The target is region 4 of an RNA polymerase sigma factor 70 domain-containing protein (type 2) from a Verrucomicrobiota bacterium.

Target sequence: MVGKEATTGLGNTLVDEIEARNVWGFQISVSAPKQNLAQLYRFCFLMLGDSGKAQEVFQRTLHEAARRAAREGLPNERFWLFRDARWRCLEASETDLQAEPLEIEEQEITAGTASQIERLEPIQLAIWISAAPEPQRTALAFFYLDEFDHREIADLAELKLSELSRLLAVGRRQFQAWLGATFPERPPV

Starting minibinder sequence: DEDDEDFDEDFELMEEERRLIRERYEKEAAGIADRYIREFAKDDEDSDFLERLRGLHHRHRRR

Predicted complex (target, then binder):
């Protein structure tokens, strides 16, 4: 395996090959930026509930990252990207007329959440998360992104860890209630 | 007054939930992000940033 494939004029194809191939020599150096980018898009999508708006914020975040990297460097690039994306998602939400907050009945936590999650489409989750008020929306988006531990989420969301823990506990109950309402299950057959 | 003991059990359930959600959708999101990077690269005069996103470290290039 030659390490010079990245020098071709076909950079777009190279990105695809890196994703499709998990060569150990490239895996450390190139897969981390790609993981950041996939998860950055997922975060924008969860925050906004709209693929077009998520695409716009994602691209704006990358453009600003490129500008800063060229001028002054970009230390801690991973955290910078998610902080900038979060801010841009919040700005985008302010220009939209907010949808009516989803009213979710409190229900007992039930078994079967895993089967309901298997039926859940990504757009449904994003619509639900993006409808939550701040800071609940940010906490849920970072949590279900499954990229950061609780300390990292608290840092990114600018919350005390105890506040985050409380938001996540509430959010889980709301999530399970919402799943039950969205996928009312008959007894398993 | 603020007791987080119940949080540990809820935390395990929440961890499984977010893992299942990520598994369902991570590959699709990677494909979407990759498509947008290619579009971004077409419009961008600064290929050094794209190389840095791929993990290539070339700082002596011109802008």

All structures and binding outcomes here are computed predictions, and none has been measured.

## Round 1: positions 20, 37 and 38

What does Leu20Met + Ile37Met + Arg38Leu do to the starting binder, our first baseline? The ranking stays about the same, so the baseline stands. Met20 rests against the target's Ala114 and Ile117, as leucine did, and Met37 takes over isoleucine's contact with target Leu37. Leu38 gives up arginine's contact with target Asn12. The binder shifts, bringing its Phe49 against target Leu74 and Glu77 but breaking the salt bridge from its Asp10 to target Arg173.

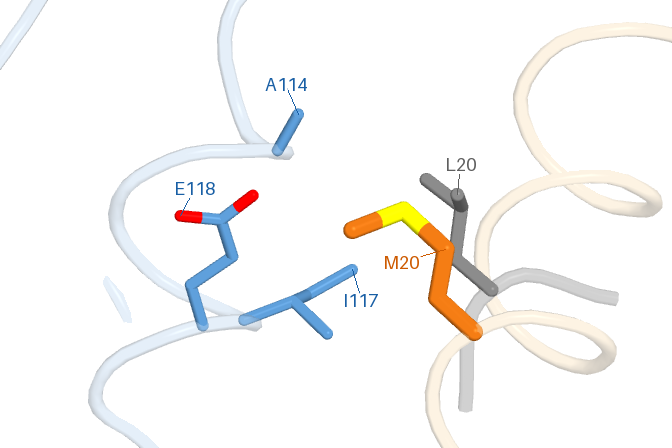
Leu20Met near target Ala114, Ile117 and Glu118, with the old side chain in gray, the new one in orange and target residues in blue. Throughout, dashed lines are the polar contacts of just the one model drawn; the text follows the consensus of the predictions, so the two can differ.

## Round 2: position 49

How does Phe49Met fare on the binder's second helix? It ranks about level with the baseline and is not kept. Phenylalanine covers a nonpolar patch formed by target Leu62, Ala65 and Ala66. Methionine could plausibly suit that surface too, but the variant's placement is too uncertain to say what it touches.

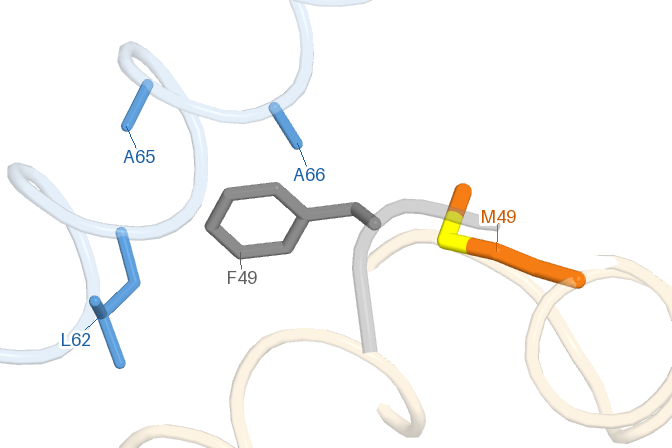
Phe49Met, overlaid on the earlier design's pose, with target Leu62, Ala65 and Ala66.

## Round 3: positions 34, 36 and 54

What comes of Asp34Arg + Tyr36His + Arg54Phe? The modelled interaction is essentially unchanged, and the baseline stays. His36 keeps tyrosine's contacts with target Gln55 and Phe58 and adds hydrogen bonds to Gln55 and Gln59. Phe54 reaches target Leu37 and Leu81, where arginine had no stable partner, while Arg34 loses aspartate's faint touch on target Val15. Meanwhile, the binder's Phe7 and Asp10 part from target Ser165 and Arg173, so gains and losses may cancel.

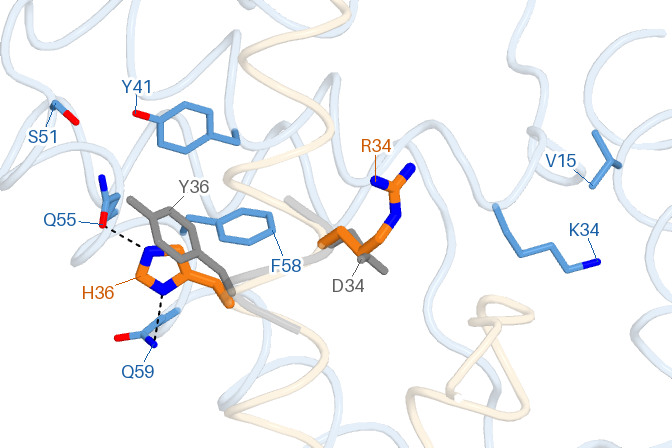
Tyr36His and Asp34Arg, with target residues including Val15, Gln55, Phe58 and Gln59.

## Round 4: position 18

What happens with Arg18Tyr, on the binder's long first helix? The design ranks lower and is set aside. Arg18 forms a salt bridge with target Asp146, hydrogen-bonds to the backbone of Phe143 and Phe148, and lies against Phe143 and Tyr144. The variant cannot be placed reliably, but the likely problem is chemical: tyrosine has neither the positive charge nor the fan of hydrogen-bond donors that this site uses.

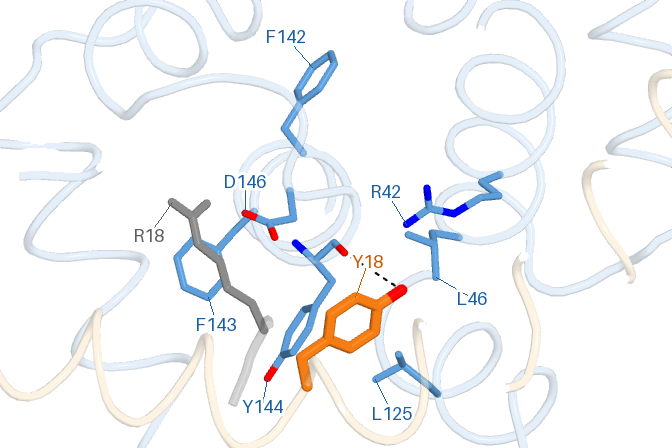
Arg18Tyr, with target residues including Phe143, Tyr144 and Asp146.

## Round 5: position 29

How does the binder respond to Ala29Ile? The modelled interaction gets stronger, and this becomes the baseline. Alanine touched target Arg42, whereas isoleucine reaches the rings of Tyr41 and Phe45. A larger nonpolar side chain probably covers aromatic surface that a methyl group could not. The pose also adjusts: binder Arg24 pairs with target Glu121, binder Glu17 trades its hydrogen bond to target Gln176 for one to Thr113, and binder Asp10 loses target Arg173.

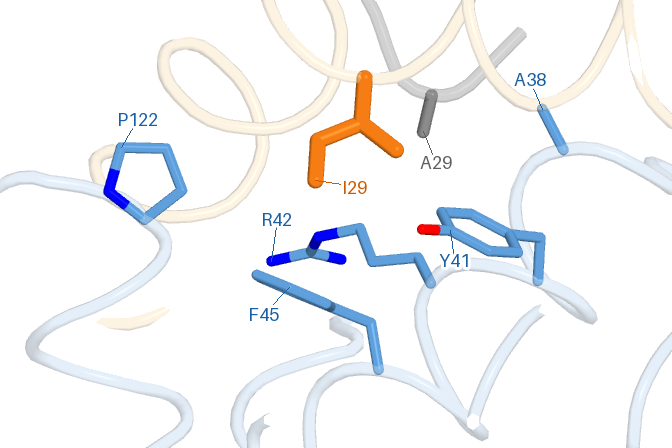
Ala29Ile beside target Ala38, Tyr41, Arg42, Phe45 and Pro122.

## Round 6: position 36

What does Tyr36His do alone? The ranking hardly moves, so tyrosine stays. Either ring nestles among target Tyr41, Gln55 and Phe58, with a backbone hydrogen bond to Gln59. Histidine adds a hydrogen bond to Gln55 for no evident benefit, perhaps because water serves these polar groups about as well.

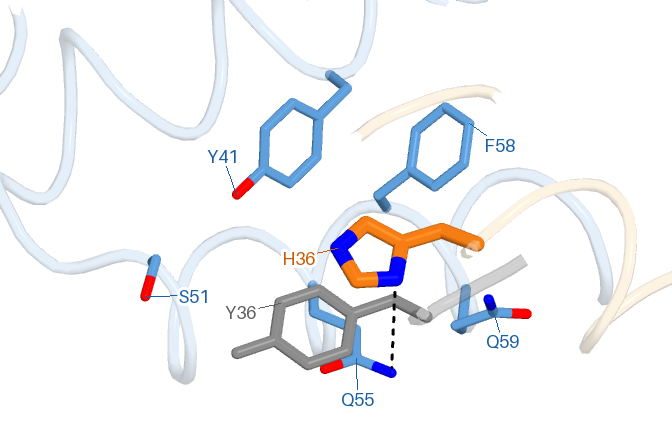
Tyr36His among target Tyr41, Ser51, Gln55, Phe58 and Gln59.

## Round 7: position 24

Does Arg24Lys make a difference? Very little: it ranks alongside the baseline and is not adopted. Arginine hydrogen-bonds to the backbone of target Glu118 and Leu120 and forms a salt bridge with Glu121. Lysine retains only the Glu118 bond but lays its chain along Ile117 and Glu118. Either long, positive side chain appears adequate.

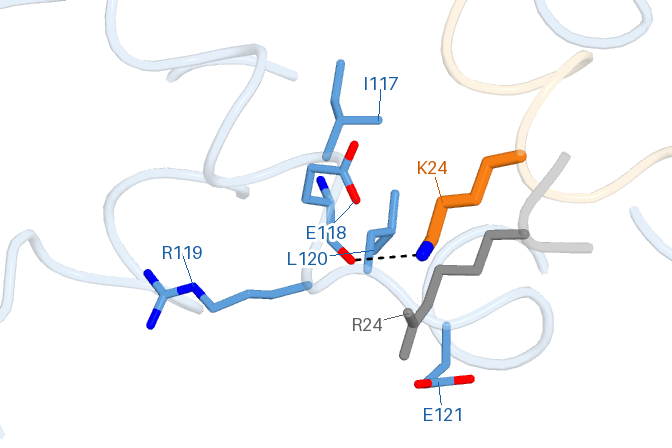
Arg24Lys next to the target stretch from Ile117 to Glu121.

## Round 8: position 25

Where does Tyr25His leave the design? It ranks far higher and becomes the baseline. Tyrosine sat against target Pro122 and Leu125. Histidine keeps those contacts, also touches Leu120, and hydrogen-bonds to its backbone. The smaller ring seems to put a nitrogen where the target's loop can use it.

As the binder resettles, its Arg24 gives up the Glu121 salt bridge to lie against target Ile117 and bond to its backbone, and its Arg22 meets target Gln39. The benefit may therefore extend beyond the histidine itself.

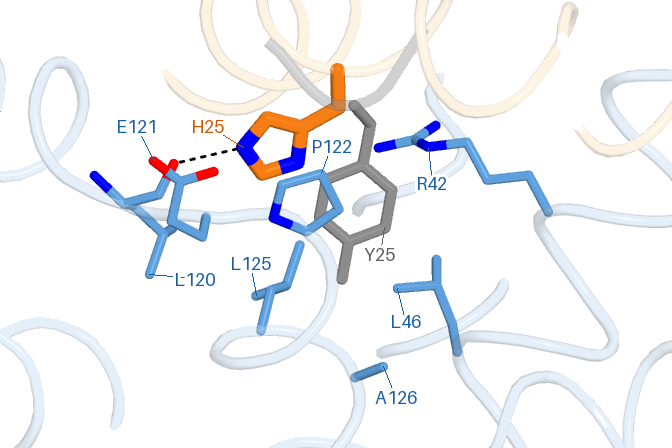
Tyr25His, with target residues including Leu120, Pro122 and Leu125.

## Round 9: position 30

What is the effect of Ala30Ser? The modelled interaction holds steady, and alanine is retained. Both residues only graze target Ala38, and the added hydroxyl finds no partner. A new contact between binder Leu53 and target Glu77 brings no apparent advantage.

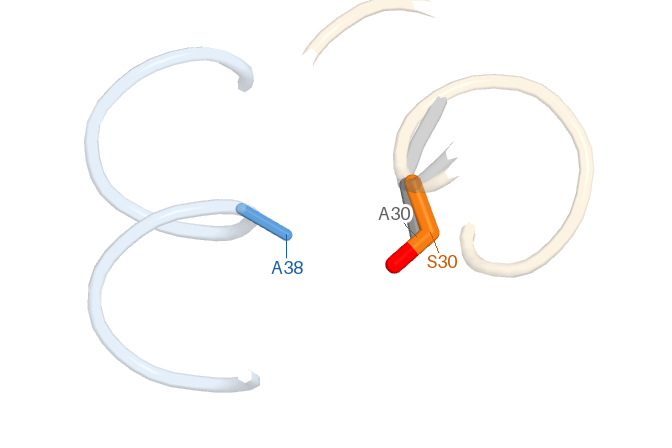
Ala30Ser near target Ala38.

## Round 10: positions 14, 24 and 25

How does Met14Tyr + Arg24Ala + His25Trp turn out? It ranks far lower, and the baseline is unchanged. In that baseline, Met14 sits among target Phe143, Leu168 and Arg172, while Arg24 and His25 bond to the target backbone at Ile117, Glu118 and Leu120. Alanine cannot make arginine's side-chain bonds, and the bulkier tyrosine and tryptophan may crowd their sites. With no dependable pose and three simultaneous mutations, the blame cannot be assigned.

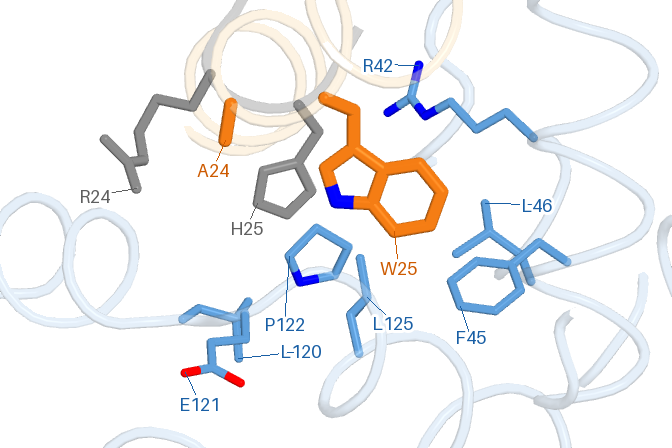
His25Trp and Arg24Ala, with target residues including Leu120, Pro122 and Leu125.

## Round 11: position 45

Does Glu45Gln matter? The ranking is much the same, and the mutation is left behind. Neither side chain has a lasting contact with the target, which probably explains why removing this charge from the second helix does so little.

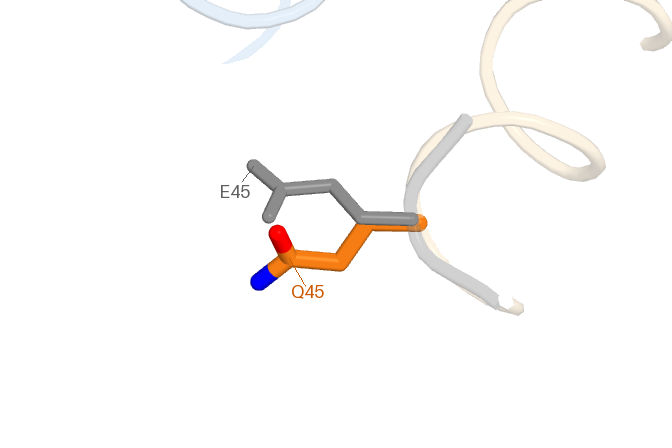
Glu45Gln, with no target residue close enough to draw.

## Round 12: position 11

What follows from Phe11His? The modelled interaction is about as strong as before, so the baseline remains. Phenylalanine leans on target His150, while histidine makes no consistent contact. That ring-to-ring contact appears to contribute little.

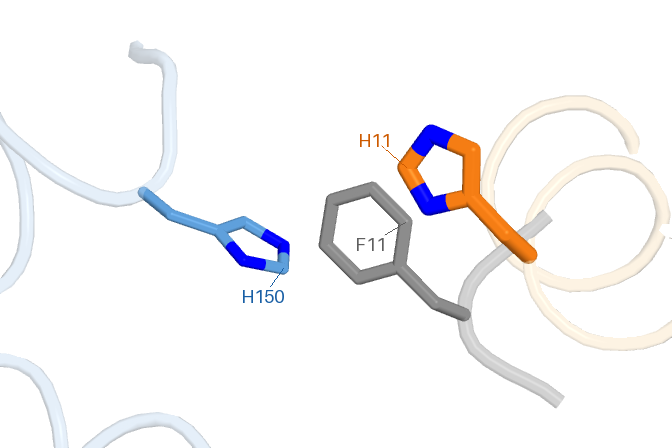
Phe11His near target His150.

## Round 13: positions 13, 33 and 39

What does Leu13Glu + Ala33Gly + Glu39Asp bring? The modelled interaction gets weaker, and the set is dropped. Glu13 keeps leucine's contact with target Arg172 and adds a salt bridge, which binder Asp10 also forms. However, Gly33 only skims target Tyr41 and Phe58, where alanine sat against Ala38 and Tyr41. Asp39 loses a marginal contact with target Gln59, and binder Glu17 loses its hydrogen bond to target Thr113. Glycine is a plausible culprit, since it removes packing and tends to destabilize helices, but it is not tested alone.

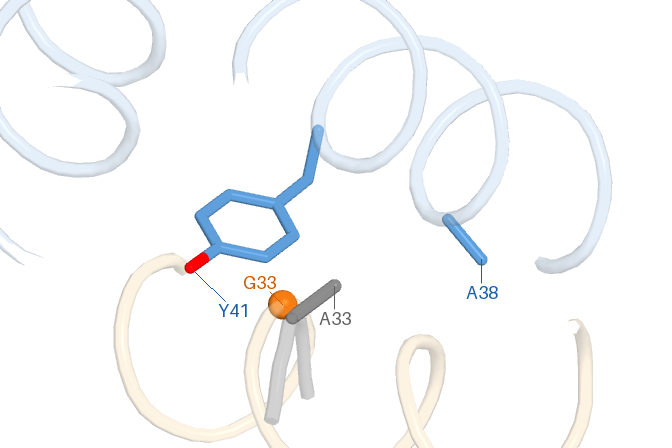
Ala33Gly beside target Ala38 and Tyr41.

## Round 14: positions 10, 36 and 50

How about Asp10Glu + Tyr36His + Leu50Ile? This design ranks higher, and all three mutations enter the baseline. Asp10 only brushed target Arg172, while the longer Glu10 forms a salt bridge with Arg173. His36 reproduces tyrosine's contacts, and Ile50, like leucine, just grazes target Leu37. The salt bridge is a tempting explanation, especially as Tyr36His alone was neutral earlier. Still, the pose shifts, and no variant isolates the cause.

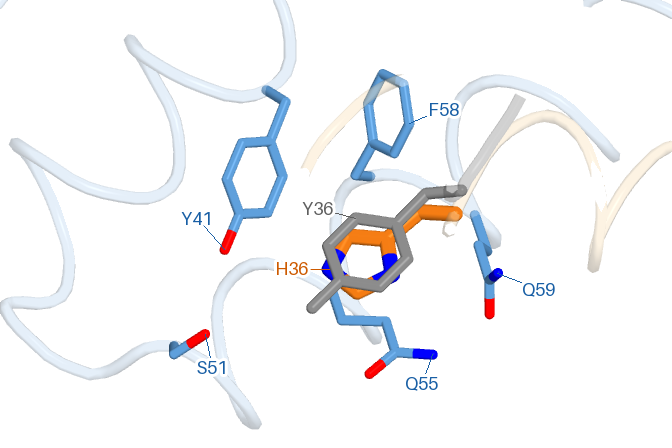
Tyr36His, with target Tyr41, Ser51, Gln55, Phe58 and Gln59.

## Round 15: positions 14, 40 and 54

What results from Met14Ser + Phe40Leu + Arg54Phe? The modelled interaction weakens, so the baseline stands. Ser14 still touches target Phe143 and Arg172 but lacks methionine's reach to Leu168. Leu40 contacts target Gln59 and Leu62, where phenylalanine covered Leu62 and His63. Phe54 replaces arginine's slight contact with target Pro33 by resting on Leu37, Leu62 and Ala65, while binder Phe49 loses Ala65. Shrinking two nonpolar side chains may cost more than the new ring returns, though their effects cannot be separated.

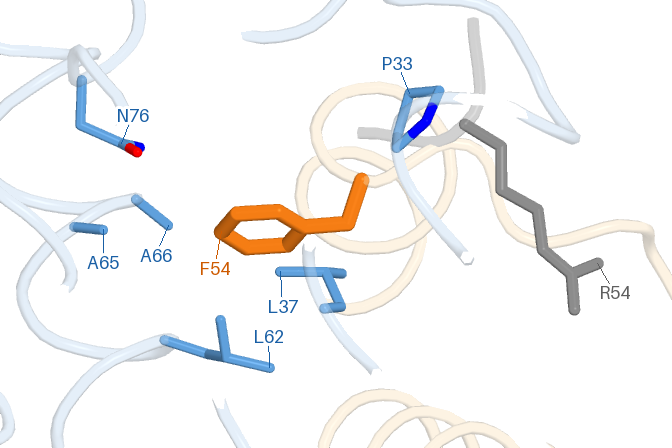
Arg54Phe, with target residues including Pro33, Leu37, Leu62 and Ala65.

## The overall best design

The round 14 design, carrying Asp10Glu + Tyr25His + Ala29Ile + Tyr36His + Leu50Ile, ranks far higher than the start and has a confidently predicted interface.

Its sequence: DEDDEDFDEEFELMEEERRLIRERHEKEIAGIADRHIREFAKDDEDSDFIERLRGLHHRHRRR

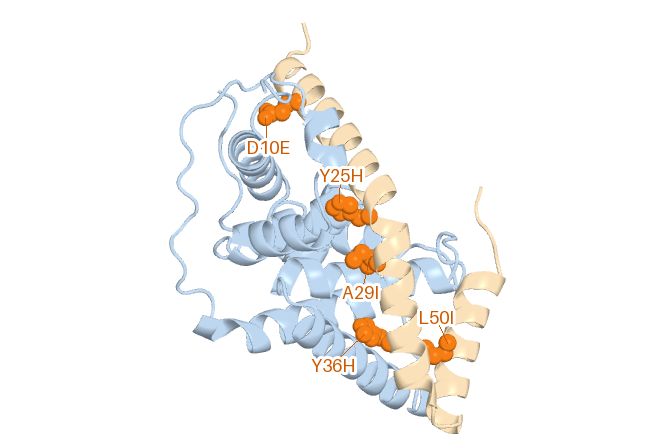
The whole final complex, with the target in pale blue, the binder in pale orange and side chains that differ from the start as orange spheres.

## What this target wants

The predictions favor a long helix that combines nonpolar packing with hydrogen bonds to the target's backbone. The clearest preferences in the binder are histidine at 25 for the loop at target Leu120, isoleucine at 29 for target Tyr41 and Phe45, and arginine at 18 for target Asp146 and its neighboring backbone. Position 24 accepts arginine or lysine, and 36 accepts tyrosine or histidine.

With less certainty, they favor methionine at 14, alanine at 33, phenylalanine at 40 and glutamate at 10, all judged only in combinations. The binder's Glu17, Ile21 and Arg22 contact target Arg172, Phe175 and Glu147 respectively, but are never varied. Binder positions 11, 30 and 45 tolerate the substitutions tried.

The predictions argue against tyrosine at 18, and against combinations that disturb positions 14, 24 and 25 together, put glycine at 33 or shrink both 14 and 40. An extra hydrogen bond or salt bridge is no guarantee of stronger predicted binding, particularly when existing packing is lost along the way.